The target was an archaeal 4-vinyl reductase (4VR) domain-containing protein.

Target sequence: MEIDEINEDILNDINKNIQNDSSNIKSLKGFEIICESMVYKILDIFGKNSLLSMLYQTGSGPGEVIAKRIKEKHNKEEFGIFEALEILMTELKDFYSIQIREVQLNSDQTRIIIENFCFLREPSKRREKLQPGKAFCRVNKGYFETAFRKLLGNKVKKIEINFLHDDPEKNVCVEEMIFYHNSDKV

Starting minibinder: MSFLDKMSLEELAALIKRQSEAFLKELAEAEGDPDSKTVRFFRPMFDKMSDNFAKFVEKEKRRKQ

A model of the two together, with the target as the first chain:
């Protein structure tokens, strides 16, 4: 990295945050600050649609990776919806703790309402663009939609994972997962 | 906002790449394993983000030509 292209004020701000932050992972605070600046810069130069696409893609690549790992670990190419959900949440239990609040099932779709205590909730609250429902949640949307798409194969034609609202009393995000069933071949 | 608001896109891209590697190093040291479950969770996301950011930097450069 070219040190002469980073001005001293930026380095001082980073150093101050590192020195004054008592968090267990000090570089996380710096990463959050820089990440939000990225969000603002992309939004300002390229607009909202470009930002949302970039955030989604940031998650979708790793979503393919975790799905491939799960297929290899289980020696299996296609999973059921609840089978995939259980396996994914087991693989990711250090980062996400979910509880199913409700399941709505009909011939066209399976809709699952979850309470998600995400490891990123506290960091996400510190920055305006990273708050629940914002940038990190768009990344998570790309991650999980892609992972499920790869694991479910032809069982679904579309997957939508959406933030519904924050629940500060329970300290969880309320989200929906909608799996649109693929029409059986007629 | 912060002093980071005045950085160019290219400067921000370089800085976030450095910070993500520092973060991954801290995680690896804290868990005593450079291939820990936590590092394997974050590394692909950070790599993809850096890759996407590099694409935006190149796009900005082409717009100026």
């Amino acid at each position: 990295m070219e040190i002469d292209e980073i001005n001293e004020d930026i380095l001082n701000d980073i150093n101050k945050n590192i020195q004054n932050d008592s968090s267990n992972i000090k570089s996380l605070k710096g990463f959050e600050i820089i990440c939000e600046s990225m969000v603002y810069k992309i939004l300002d130069i390229f607009g909202k649609n470009s930002l949302l696409s970039m955030l989604y893609q940031t998650g979708s690549g790793p979503g393919e990776v975790i799905a491939k790992r799960i297929k290899e670990k289980h020696n299996k190419e296609e999973f059921g919806i609840f089978e995939a959900l259980e396996i994914l949440m087991t693989e990711l239990k250090d980062f996400y703790s979910i509880q199913i609040r409700e399941v709505q099932l009909n011939s066209d779709q399976t809709r699952i309402i979850i309470e998600n205590f995400c490891f990123l909730r506290e960091p996400s609250k510190r920055r305006e663009k990273l708050q629940p429902g914002k940038a990190f949640c768009r990344v998570n949307k790309g991650y999980f939609e892609t992972a499920f798409r790869k694991l479910l194969g032809n069982k679904v034609k579309k997957i939508e994972i959406n933030f519904l609202h924050d629940d500060p009393e329970k300290n969880v995000c309320v989200e929906e997962m909608i799996f649109y069933h693929n029409s059986d071949k007629v | 906002m912060s002093f980071l608001d005045k950085m160019s896109l290219e400067e921000l891209a370089a800085l976030i790449k450095r910070q993500s590697e520092a973060f991954l190093k801290e995680l690896a040291e804290a868990e005593g394993d450079p291939d820990s479950k936590t590092v394997r969770f974050f590394r692909p996301m950070f790599d993809k983000m850096s890759d996407n950011f590099a694409k935006f930097v190149e796009k900005e450069k082409r717009r100026k030509q």

Every structure here was predicted, and every binding outcome was computed from those models rather than measured.

In the first trial, Lys48Arg/Phe56Asn, predicted affinity fell below that of the starting design. Binder Lys48 had rested against target Gln57 and Thr58, and binder Phe56 against target Ile42, Phe46, Ser50 and Met54. The variant could not be placed reliably. Arginine preserved the charge, so the likelier cost was putting a small polar amide where a ring had covered a largely hydrophobic patch.

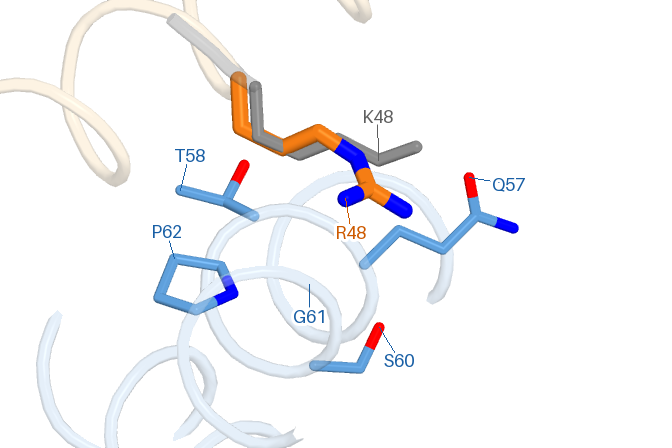
Lys48Arg beside target Gln57, Thr58 and Pro62, with the old side chain in gray, the new one in orange and target residues in blue. In every panel, a dashed line is a polar contact in that particular model; some don't hold up in repeat predictions, and the text doesn't count them.

Leu9Ser/Glu11Ile/Lys48Phe/Met49Glu left predicted affinity about level, and the starting design remained the running best. Serine at binder position 9 only grazed the target, while position 11 made no lasting contact either way. Binder residue 48 shifted from target Gln57 and Thr58 to Gly61 and Pro62, and residue 49 kept target Phe31 but exchanged Thr58 for Met38. New packing of binder Glu60 against target Ile45 and Phe46 may have offset the losses.

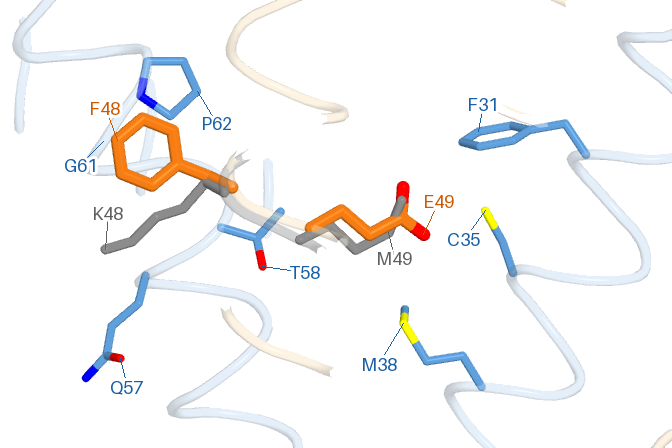
Met49Glu and Lys48Phe with target Phe31, Met38, Thr58 and Pro62.

With Glu26Tyr/Phe41Tyr/Lys48Gln/Met49Arg, predicted affinity fell sharply. Binder Glu26 had hydrogen-bonded to target Ser27, binder Phe41 had sat among target Leu92, Phe95, Tyr96 and Tyr143, and binder Met49 had touched target Phe31 and Thr58. No dependable complex emerged. Burying a hydroxyl or a charge without a partner is costly, which may have counted against the edits at 41 and 49.

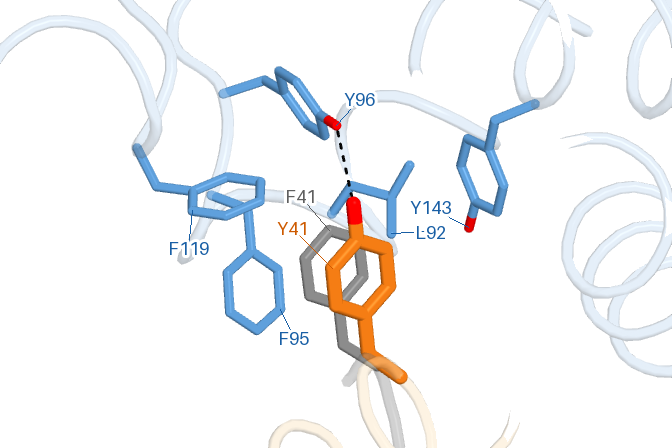
Phe41Tyr among target Leu92, Phe95, Tyr96, Phe119 and Tyr143.

The next trial, Glu11Asn/Gln19Trp/Phe23Gly/Phe56Arg, brought a fall in predicted affinity. Binder Gln19 had lain against target Ile34, and binder Phe23 against target Ile25 and Leu28. The new arrangement was uncertain, but two interface phenylalanines were gone, one replaced by helix-weakening glycine and the other by a charge facing target Ile42 and Met54. Either could have contributed.

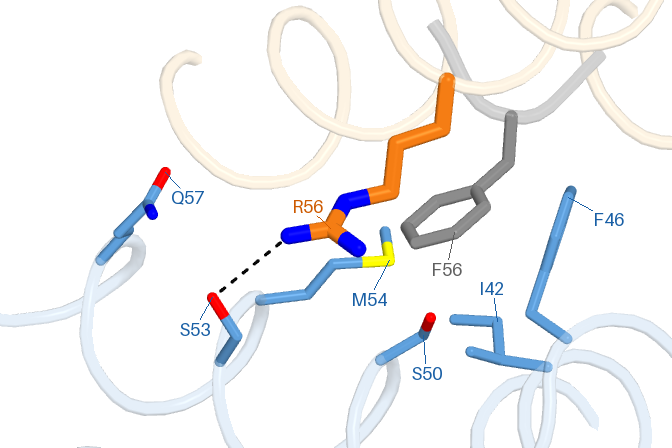
Phe56Arg near target Ile42, Phe46, Ser50 and Met54.

Ile16Ala/Lys48Glu made predicted affinity rise and became the running best. Binder Ile16 had pressed against target Phe31, Ile34 and Cys35, whereas alanine only brushed the first two. Binder Glu48 kept the contact with target Thr58 and reached Gly61 and Pro62 in place of Gln57. Nearby, binder Pro44 gained target Val65 and binder Met45 lost target Tyr143. The glutamate formed no salt bridge, so the benefit may have come from how the helices settled, though the two edits could not be separated.

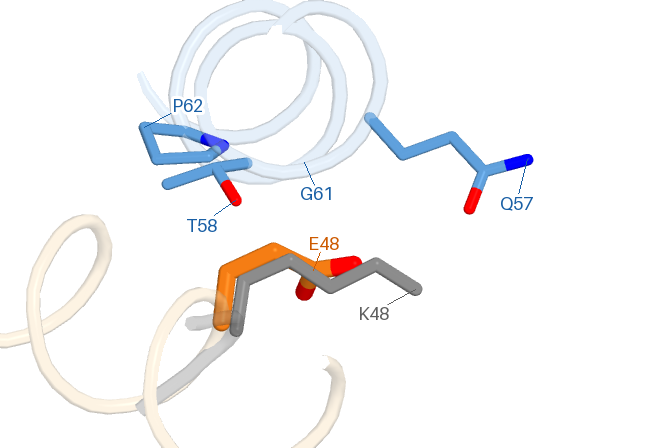
Lys48Glu alongside target Gln57, Thr58, Gly61 and Pro62.

On that background, Glu26Asn/Phe41Trp/Met45Phe/Asn52Gly caused predicted affinity to fall steeply. Binder Asn52 had hydrogen-bonded to target Thr58 and the backbone of target Met54, which glycine had no side chain to do. Tryptophan may also have been too large for the aromatic pocket around binder Phe41. Without a trustworthy model of the complex, both explanations remained conjecture.

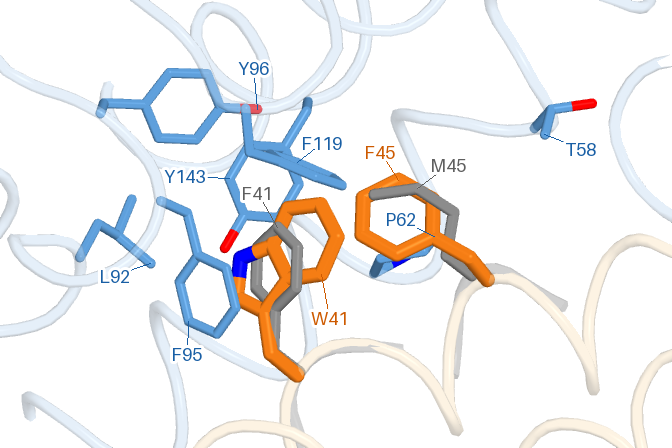
Phe41Trp and Met45Phe with target Pro62, Phe95, Phe119 and Tyr143.

After the single edit Met49Ile, predicted affinity rose, and the isoleucine was carried forward. Methionine had touched target Phe31 and Thr58; isoleucine touched target Met38 and Thr58. Elsewhere, binder Glu31 gained a salt bridge to target Lys26, and binder Leu9 and Phe46 gained packing, although hydrogen bonds to target Ser27 were lost. A compact, less flexible hydrophobic side chain plausibly suited this mostly nonpolar site.

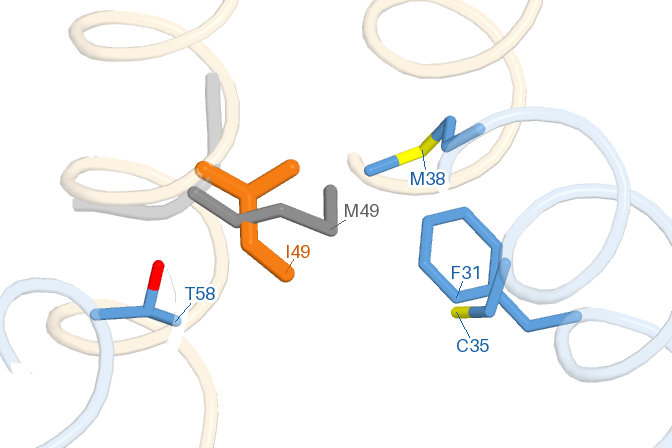
Met49Ile next to target Phe31, Cys35, Met38 and Thr58.

Phe23Val/Glu31Asp/Lys37Ile/Lys59Gly followed, and predicted affinity fell. Binder Val23 still reached target Leu28, but the shorter acid at 31 lost the salt bridge to target Lys26. Binder residue 37 traded a hydrogen bond to the backbone of target Glu91 for packing against Phe95, and binder Gly59 scarcely met target Phe46. Restored hydrogen bonds to target Ser27 apparently did not compensate.

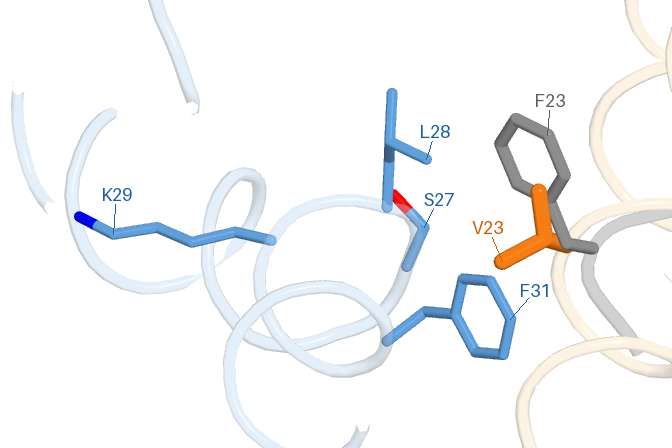
Phe23Val beside target Ser27, Leu28 and Phe31.

For Leu9Met/Phe42Tyr, predicted affinity was essentially unchanged, and neither edit was kept. Binder Met9 held on to target Lys41 and Phe46 while exchanging Ile45 for Met38. Binder Tyr42 preserved the ring's contacts with target Leu28, Phe95 and Phe119 and added a hydrogen bond to the backbone of target Lys26. Such a bond may yield little when it merely replaces one to water.

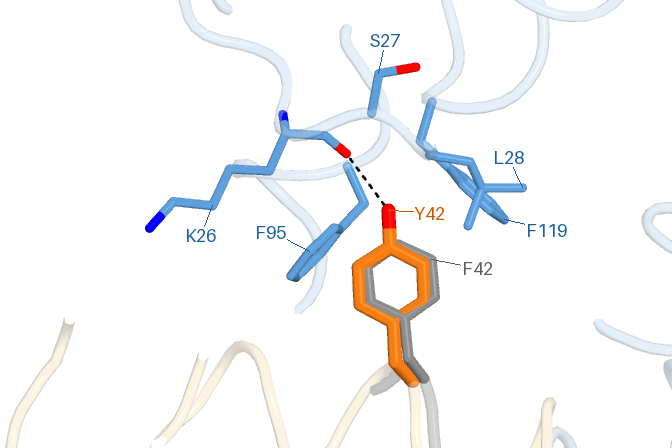
Phe42Tyr with target Lys26, Leu28, Phe95 and Phe119.

Leu9Gln/Ala16Ile/Phe41Ile/Glu48Gln produced a large fall in predicted affinity. Binder Leu9 had leaned on target Lys41, Ile45 and Phe46, and binder Phe41 had nestled among target Leu92, Phe95, Tyr96, Phe119 and Tyr143. The variant found no convincing position. Isoleucine probably could not reproduce a flat ring's fit among those aromatics, although the polar residue at 9 and the changes at 16 and 48 may have shared the blame.

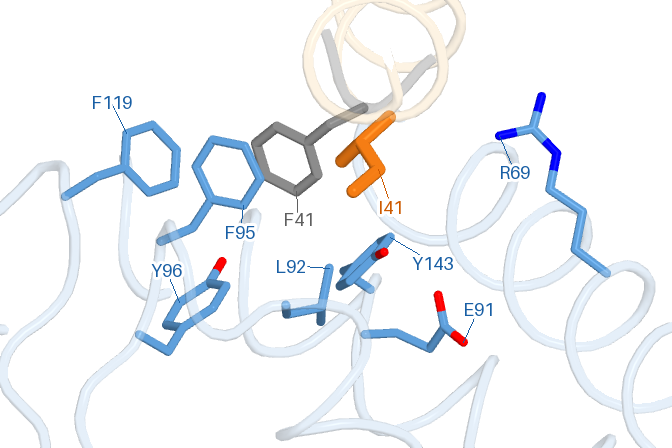
Phe41Ile amid target Leu92, Phe95, Tyr96, Phe119 and Tyr143.

When Asn52His was tried alone, predicted affinity fell a long way. Asparagine had touched target Met54 and hydrogen-bonded to target Thr58. Histidine retained Met54 and reached target Gln57, but no longer engaged Thr58 at all. The loss belonged to this one edit, and suggested that a rigid polar ring fitted poorly against this stretch of the target helix.

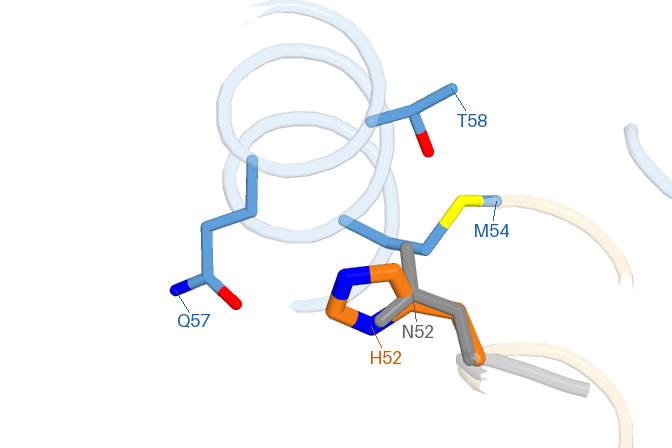
Asn52His by target Met54, Gln57 and Thr58.

With Phe41Met/Asn52Leu/Phe56Trp/Arg63Phe, predicted affinity again fell heavily. The edits removed the ring at binder position 41, enlarged the one facing target Ile42 and Met54, and replaced an arginine that had hydrogen-bonded to the backbone of target Ile45. The model was too uncertain to show new contacts, but disturbing two hydrophobic anchors at once was a plausible cause.

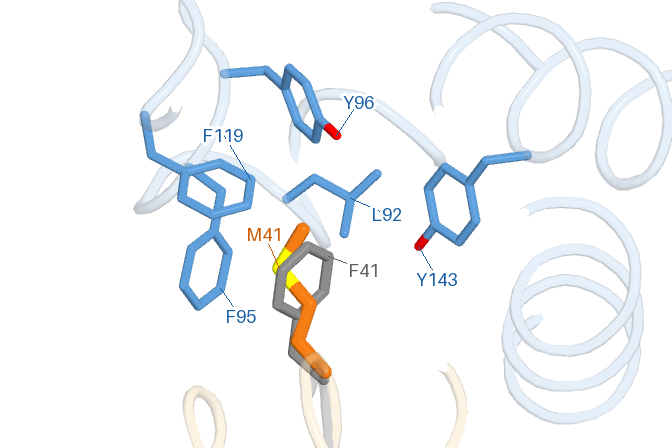
Phe41Met with target Leu92, Phe95, Tyr96, Phe119 and Tyr143.

Met45Phe/Phe46Ala/Asn52Leu/Glu60Asp gave a rise in predicted affinity, and all four edits entered the running best. Where binder Met45 had touched target Phe119, phenylalanine reached target Pro62, Val139 and Tyr143. The alanine next to it kept target Phe31 but gave up Leu28, perhaps leaving room for the new ring. Binder Leu52 lay against target Met54, Gln57 and Thr58, suggesting that packing could stand in for asparagine's hydrogen bond. Binder residue 60 stayed marginal, and no edit could be credited alone.

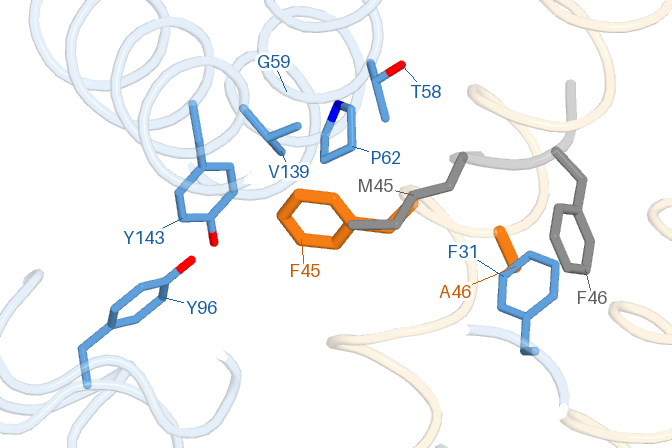
Met45Phe and Phe46Ala near target Phe31, Pro62, Val139 and Tyr143.

Next came Ala22Ile/Phe42Tyr/Pro44Asp/Ser50Asn, and predicted affinity rose, making this the running best. Binder Asp44 kept proline's contacts with target Pro62 and Val65 and added a salt bridge to target Arg69, while binder Lys37 gained one to target Glu91. Binder Tyr42 added target Leu28 to Phe95 and Phe119, and the new residues at 22 and 50 made only glancing contact. Charge pairing was an appealing explanation, though it was not tested separately.

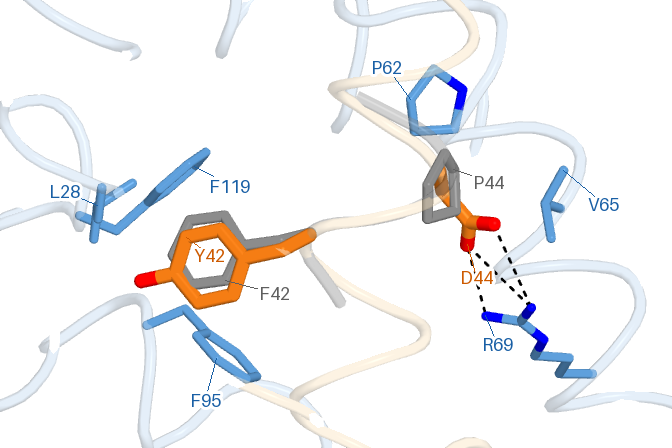
Phe42Tyr and Pro44Asp with target Leu28, Val65, Arg69 and Phe95.

Under Phe3Glu/Leu9Met, predicted affinity held roughly steady, so the running best stood. Binder residue 3 lost its contact with target Ile10, while methionine at 9 added target Ile42 and Ile45 to Met38, Lys41 and Phe46. The two effects may have cancelled, or both may have been small.

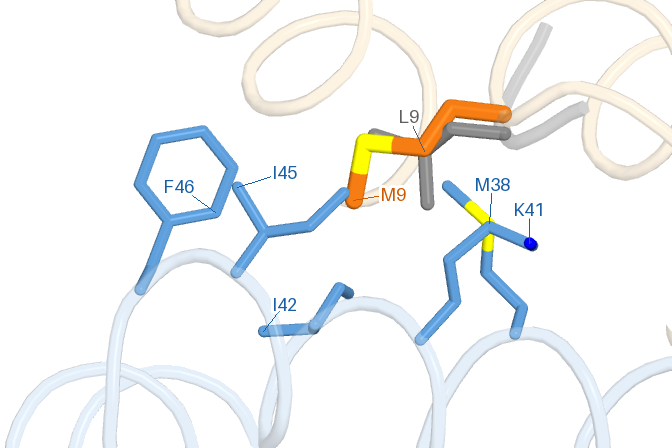
Leu9Met beside target Met38, Lys41, Ile42, Ile45 and Phe46.

Phe3Tyr/Leu9Ile/Leu15Phe/Glu48Gln led to a fall in predicted affinity. Binder Leu15 had fitted among target Asn7, Ile10, Leu11 and Ile34, but phenylalanine made no stable contact there. Binder Tyr3 lost target Ile10, and binder Ile9 gave up target Met38 and Phe46 for Ile45. Binder Gln48 gained a hydrogen bond to the backbone of target Gln57, which the lost hydrophobic packing probably outweighed.

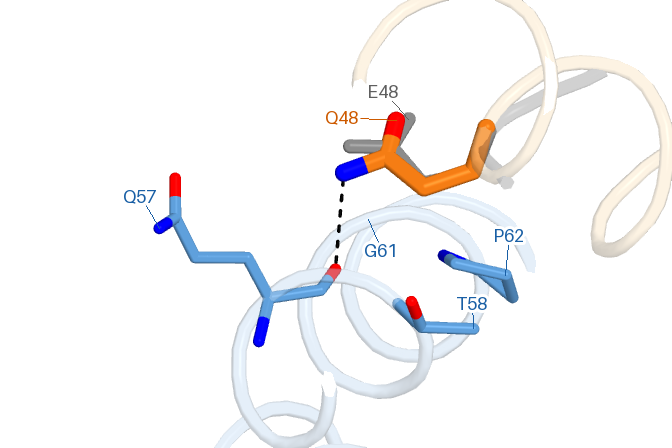
Glu48Gln next to target Gln57, Thr58, Gly61 and Pro62.

The overall best was the design from the fourteenth trial, with predicted affinity far above that of the start and a confidently modelled interface. It carried Ile16Ala/Ala22Ile/Phe42Tyr/Pro44Asp/Met45Phe/Phe46Ala/Lys48Glu/Met49Ile/Ser50Asn/Asn52Leu/Glu60Asp.

Final sequence: MSFLDKMSLEELAALAKRQSEIFLKELAEAEGDPDSKTVRFYRDFADEINDLFAKFVEKDKRRKQ

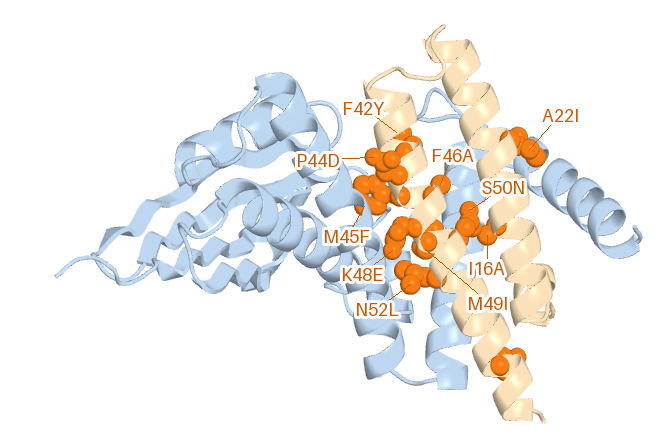
The whole final complex, with the target in pale blue, the binder in pale orange and side chains that differ from the start as orange spheres.

The predictions favored a long hydrophobic face on the binder's third helix. At one end, binder Phe41, an aromatic residue at 42 and Phe45 met the target's cluster around Phe95, Phe119 and Tyr143. In the middle, aliphatic side chains at binder positions 49 and 52 covered target Thr58 and Met54, and farther along binder Phe53 and Phe56 covered the patch around target Met38, Ile42 and Phe46. Binder Leu12, Leu15 and Phe23 extended this surface from the second helix, with leucine or methionine acceptable at 9. Alanine at 16 and 46, glutamate at 48 and an aspartate at 44 facing target Arg69 were also favored, though each only in company with other edits.

The clearest thing to avoid was histidine at binder position 52. Predicted affinity also fell in every trial that replaced binder Phe23, Phe41 or Phe56, or put glycine into a helix, although those edits never came alone. Overall, the models favored keeping those rings, adjusting the size and shape of the hydrophobic residues between them, and pairing charges at the edge of the interface.